# Shaping a nanobody against thioredoxin domain-containing protein 17

A helical glutamate sits beside a hydrophobic patch on thioredoxin domain-containing protein 17 from Digenea, so a binder here meets charge and nonpolar surface together. All structures below are computed models, and all outcomes are predictions drawn from them, not measurements.

Target: MCFVHRTMPAEQKFVESIDDLLSTAKAALQKNHHAFVFFSGSTDLKTGDSWCLTCQKAEPVLEDCLKFSKDGDVFMMIEVGTESEWKSPDNKFRTHPVFQLKNIPTVVSLKLTGDDLSVVNRIESTNCHDKAALEKLLNA

Starting nanobody: QLQLVESGGGLVQAGGSMRLSCAASRNIERERVGWHRQAPGKQRELVAKIDLLYIIYADSVKGRFTISRDNTKNTVYLQMNSLKVEDTAVYYCAARDYSTGKTYWGQGTQVTVSS

Structure prediction before any mutation:
Amino acid sequence: MCFVHRTMPAEQKFVESIDDLLSTAKAALQKNHHAFVFFSGSTDLKTGDSWCLTCQKAEPVLEDCLKFSKDGDVFMMIEVGTESEWKSPDNKFRTHPVFQLKNIPTVVSLKLTGDDLSVVNRIESTNCHDKAALEKLLNA
Amino acid sequence: QLQLVESGGGLVQAGGSMRLSCAASRNIERERVGWHRQAPGKQRELVAKIDLLYIIYADSVKGRFTISRDNTKNTVYLQMNSLKVEDTAVYYCAARDYSTGKTYWGQGTQVTVSS
């Protein structure tokens, strides 16, 4: 495989709220760039790790795959809560009309149609360790 | 095997600054690295970390502390500004090996903030 891009990869951003996530995604999409989101279990302050082992394993693979994204794209990371918060059926990421998460980790790509954001592609759980799947998603 | 050695601790007056260093025995570019602290009578808690994708700070230190990494020196730093008496603790460097899931800890360095 030859190198397919020689541009800067996506800007990585840690976002702390859904409102910031949505506004950041819209800014990139309005400029005809791509917007990606990684949803992960929150950091446990005692250990310094996400409580979600599968999410932890996805991180190095995702970082390696960011090279397939393009200059102007945005790759956002957001924590979905503690383990108890995530297990609640009322978790705001499970109930959110755009995201409707069922599993973590989850990586999505977004599109903007008019004022409406929607998910184009979704990779969940252990598939977030699959370089080929991540490359396909990030090389939109 | 990974060995971590902290340095730079000591006594400092409130409002002052101090930089801690953590020297690693091998390359840690692909590791989660961080600083934890343990105050007397408390559990050890995360202060700051660098993951491959993002940096996180504890709320109590945001805006005052900065974590950084120099991969050419296999060293992690913690710059601590506007120090408070409440920041008094033993500070530990940590690195997580993603392949094994094992976390390695340094021996700790004492930081004492006097009023």

Numbering runs sequentially along each chain, without an antibody scheme. Initially, binder Leu53, Tyr54 and Ile56 in CDR2 cover the target's patch of Phe14, Phe38, Leu62, Phe75 and Met77, beside its Glu59. Binder Arg32, Leu46, Lys49 and Arg96 engage the target loop spanning Thr43 to Ser50. Each round alters the parent, the best design so far.

## 1. R30Y+L52D+Y54L

R30Y+L52D+Y54L is predicted to bind far worse. In the parent, Arg30 in CDR1 pairs with target Glu63 and Asp64, Leu52 rests on target Pro60 and Glu63, and Tyr54 covers target Phe14 and Met77. The variant cannot be placed reliably. Added negative charge near an acidic helix may hurt, but no substitution is isolated.

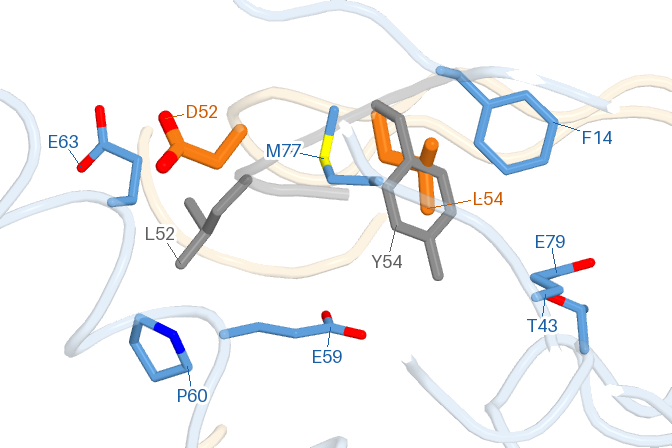
Y54L and L52D overlaid on the parent's pose near target Phe14, Pro60, Glu63 and Met77, with old side chains gray, new ones orange and target residues blue. Each close-up shows one of several predicted models, with close polar atoms joined by dashes; the discussion ignores those that don't recur across predictions.

## 2. I56L

Predicted affinity rises with I56L, which joins the parent. Ile56 lay against target Phe14, whereas leucine only grazes Phe14, Thr43 and Glu79. Binder Tyr54 gains hydrogen bonds to target Thr43 and Glu79, so moving the branch point may help this neighbor settle.

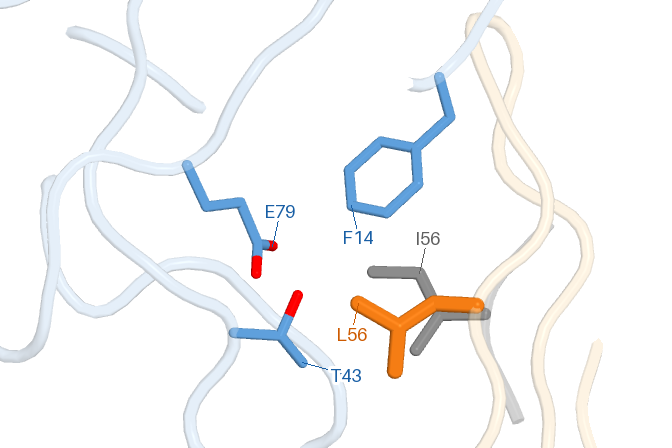
I56L beside target Phe14, Thr43 and Glu79.

## 3. E31M

E31M in CDR1 is computed to be favorable and is kept. Neither side chain contacts the target consistently. Binder Arg32 regains a hydrogen bond to the target's Gly48 backbone, while Tyr54 loses its bond to target Glu79. Shedding negative charge near an acidic surface is a plausible benefit.

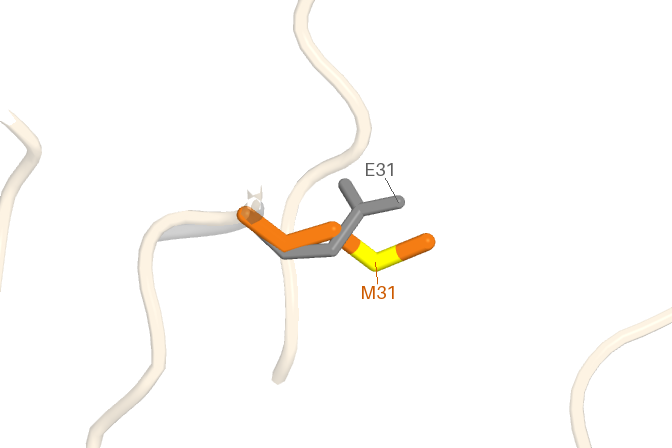
E31M, with no target residue close enough to draw.

## 4. R30F+D51G+T100I

R30F+D51G+T100I is predicted to bind better and becomes the parent. Binder position 30 gives up its salt bridge to target Glu63, Gly51 removes a carboxylate near target Glu59, and position 100 in CDR3 still makes no lasting contact.

Binder His36 gains hydrogen bonds to the backbone of target Lys46 and Thr47, and the binder's Leu52 backbone bonds to target Glu59, though other hydrogen bonds disappear. Relief of repulsion may contribute, but the three effects cannot be separated.

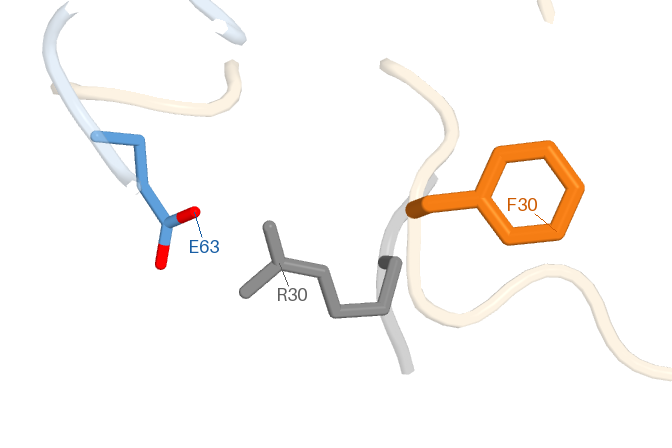
R30F beside target Glu63.

## 5. Y98R

With Y98R in CDR3, predicted affinity falls sharply. Tyr98 hydrogen-bonds to target Asp49 and lies across Asp49, Gln56, Glu59 and Pro60. Arginine gains a salt bridge to target Glu59 but leaves Asp49 and Gln56. An ion pair apparently cannot replace a ring spanning loop and helix.

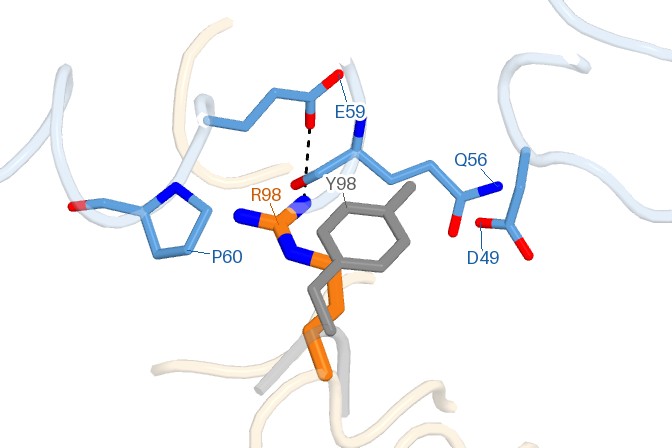
Y98R among target Asp49, Gln56, Glu59 and Pro60.

## 6. R32Q

R32Q in CDR1 is computed to be unfavorable. Arginine's salt bridge to target Asp49 becomes a hydrogen bond, and its backbone partner on the target changes from Thr47 to Gly48. Binder His36 also releases the target loop. These shifts do not establish a cause.

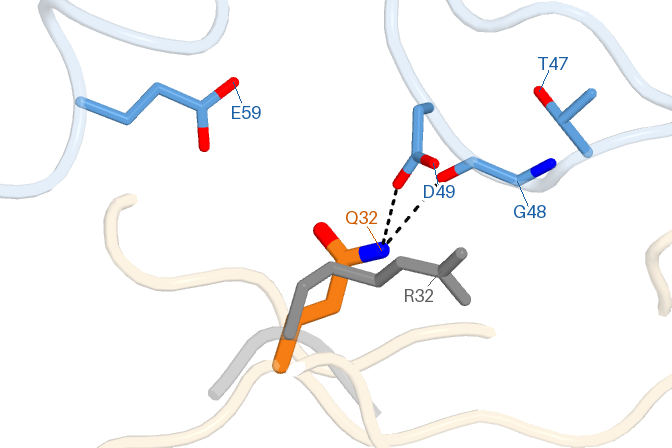
R32Q near target Thr47, Gly48, Asp49 and Glu59.

## 7. G51E

The G51E variant is predicted to bind much worse. Glycine in CDR2 merely brushes target Glu59, while glutamate returns a negative charge beside it, and binder His36 loses its loop bonds. Repulsion is the likely reason, perhaps with crowding.

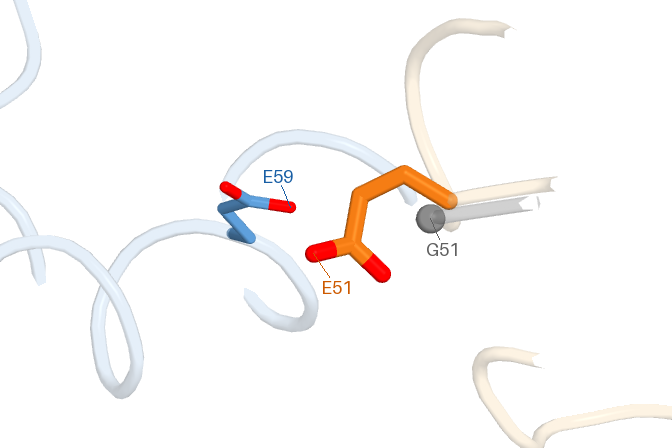
G51E beside target Glu59.

## 8. K49T

Predicted affinity falls steeply with K49T. Lys49 in CDR2 lies against target Thr43 and hydrogen-bonds to it and to the Gly48 backbone. Threonine scarcely reaches target Gly48 and seems too short to secure the loop.

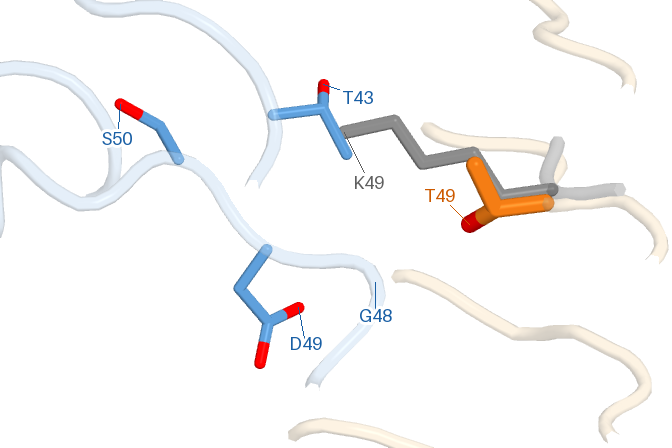
K49T near target Thr43, Gly48, Asp49 and Ser50.

## 9. R96Q

R96Q in CDR3 is computed to be strongly unfavorable. Arg96 presses against target Asp49, forms a salt bridge with it and hydrogen-bonds to target Gln56. Glutamine offers only a hydrogen bond to Asp49, suggesting that charge and reach matter here.

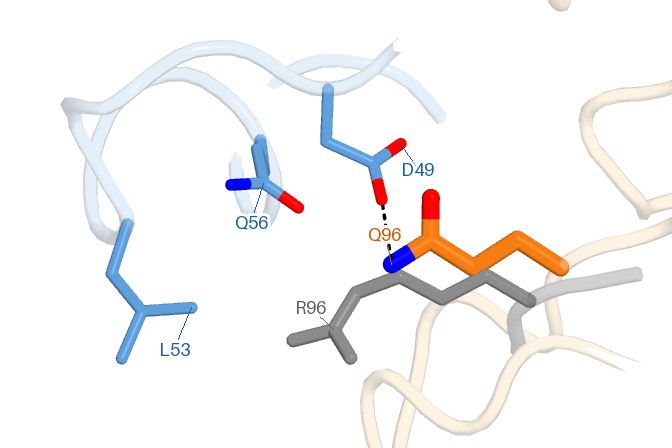
R96Q with target Asp49, Leu53 and Gln56.

## 10. R32N

R32N leaves predicted affinity about level, and the parent keeps arginine. Like glutamine, asparagine trades the salt bridge and the bond to target Thr47 for hydrogen bonds to target Asp49 and the Gly48 backbone. Charge at this position therefore seems dispensable, and the contacts do not explain why the two amides differ.

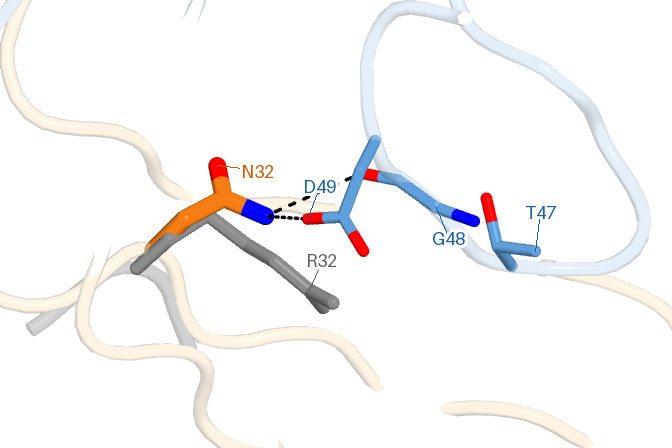
R32N near target Thr47, Gly48 and Asp49.

## 11. K49Y

K49Y is predicted to bind far worse. Lysine bonded to target Thr43 and Gly48, but the tyrosine variant has no dependable placement. Together with round 8, this suggests that a slender, positive hydrogen-bond donor suits the loop.

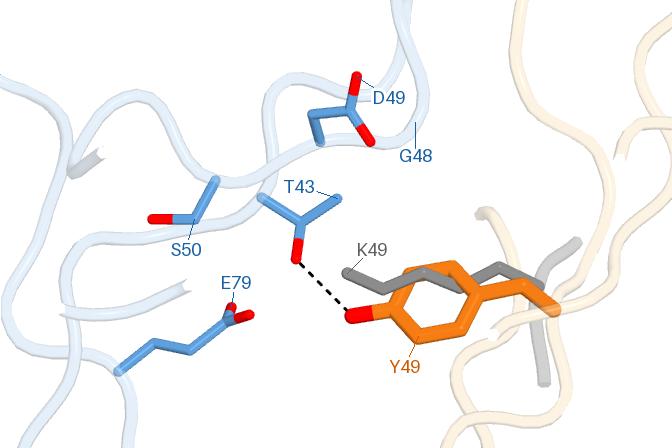
K49Y near target Thr43, Gly48, Asp49 and Glu79.

## 12. S99E

S99E in CDR3 is computed to be roughly neutral and is not kept. Neither residue engages the target steadily, which may be why an extra acid is tolerated here.

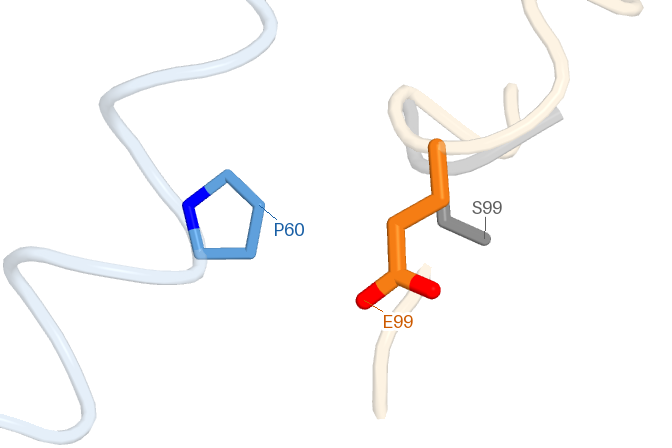
S99E with target Pro60.

## 13. K49G+L53I+Y54R

Predicted affinity falls with K49G+L53I+Y54R, and the binder shifts position. Gly49 loses lysine's hold on the target loop. Ile53 keeps target Phe75 and Met77 but exchanges Phe38 and the helix for Lys13 and Phe14. Arg54 leaves target Met77, bonds to Thr43 and forms a salt bridge with Glu79. The loss cannot be assigned to any one substitution.

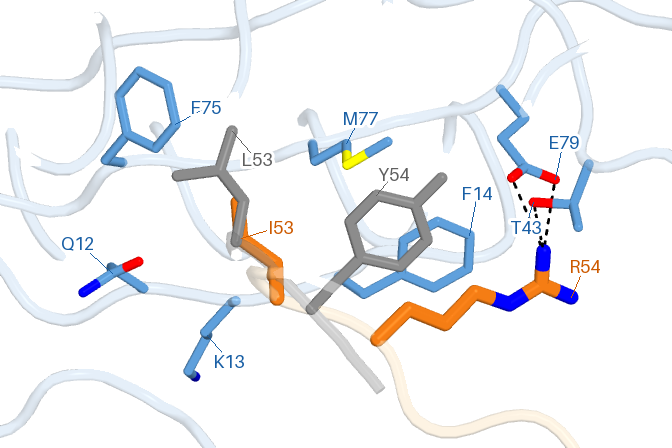
L53I and Y54R among target Lys13, Phe14, Thr43, Phe75, Met77 and Glu79.

## 14. L56N

L56N is computed to be unfavorable. In the current parent, Leu56 sits against target Phe14; asparagine instead hydrogen-bonds to target Thr43. The polar contact probably does not repay the lost hydrophobic one.

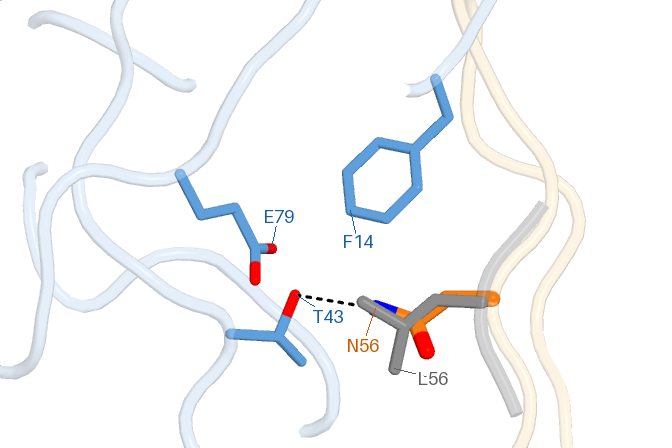
L56N beside target Phe14, Thr43 and Glu79.

## 15. I55T

Predicted affinity hardly changes with I55T, so the parent stands. Both side chains at this CDR2 position only skim target Phe14, so there seems to be little packing to lose.

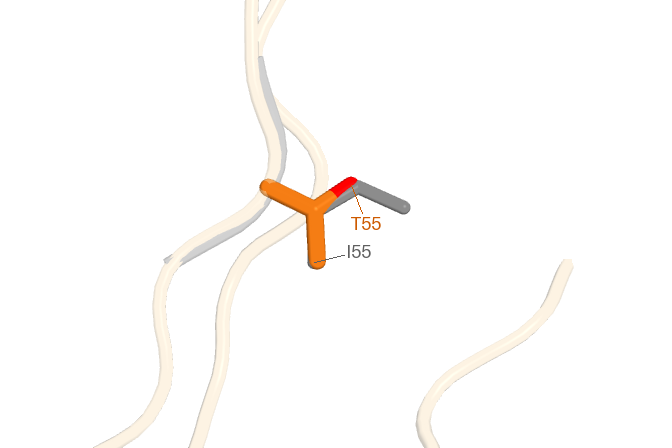
I55T, with no target residue near enough to show.

## 16. L53Y

With L53Y, the nanobody is predicted to bind much worse. Binder Leu53 nestles among target Phe38, Glu59, Leu62, Glu63, Phe75 and Met77, its backbone bonded to target Gln12. Tyrosine loses that bond and the contacts with Leu62 and Phe75, suggesting that the ring is too large to seat fully.

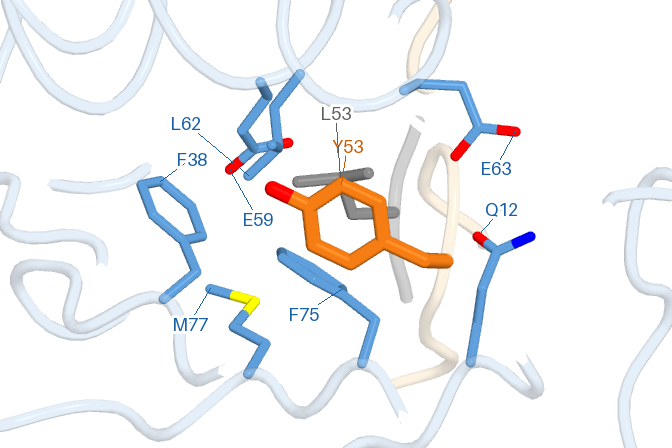
L53Y among target Gln12, Phe38, Leu62, Phe75 and Met77.

## 17. L53D

L53D is computed to be highly unfavorable. Leucine filled the hydrophobic pocket, whereas the aspartate variant yields no trustworthy arrangement. Burying a carboxylate beside target Glu59 and Glu63 would probably bring both a desolvation cost and repulsion.

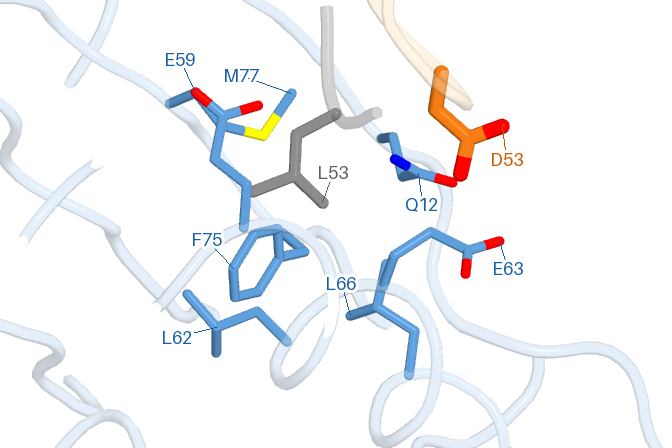
L53D overlaid on the parent's pose near target Glu59, Leu62, Glu63, Phe75 and Met77.

## 18. I55V

I55V is predicted to bind about as well as the parent and is not adopted. Valine, like isoleucine, only grazes target Phe14, although binder Leu56 loses its packing there. Position 55 again appears tolerant.

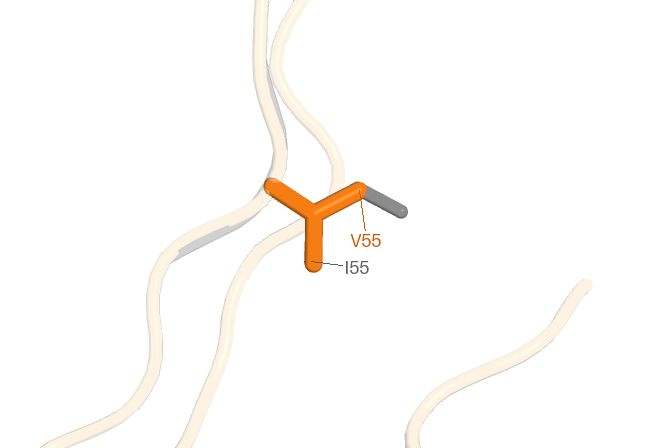
I55V, with no target residue within drawing range.

## The resulting design

The best design comes from round 4 and carries R30F+E31M+D51G+I56L+T100I. It is predicted to bind far better than the start, and its interface is modeled with confidence.

Final nanobody: QLQLVESGGGLVQAGGSMRLSCAASRNIEFMRVGWHRQAPGKQRELVAKIGLLYILYADSVKGRFTISRDNTKNTVYLQMNSLKVEDTAVYYCAARDYSIGKTYWGQGTQVTVSS

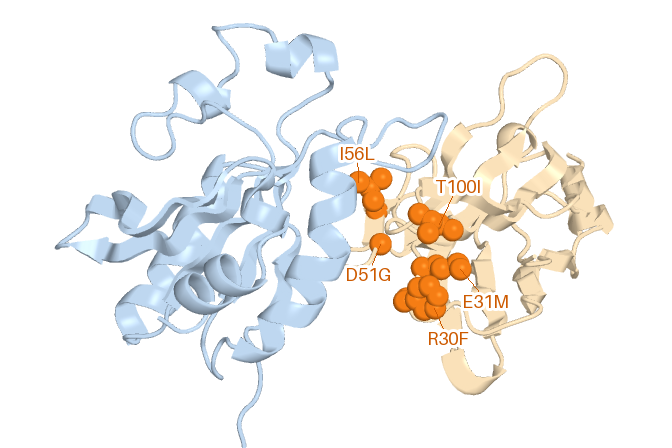
The final complex, with the target pale blue, the binder pale orange and side chains that differ from the start as orange spheres.

## What this target wants

At the hydrophobic patch, the predictions favor binder Leu53 in the pocket and Leu56 against target Phe14. Binder Tyr54 covers target Phe14 and Met77, though it is never changed alone.

Along the target loop, they favor long, positive side chains: binder Lys49 for target Thr43 and Gly48, and binder Arg96 for target Asp49. The aromatic binder Tyr98 links that loop to the helix. The binder's framework residues His36, Leu46 and Lys62 add contacts whose importance is untested.

The predictions disfavor an acid at binder position 51 beside target Glu59, an aromatic or acidic residue at 53, a polar amide at 56, and arginine at 98. Binder positions 55 and 99 tolerate the substitutions tried, while 32 accepts asparagine more readily than glutamine.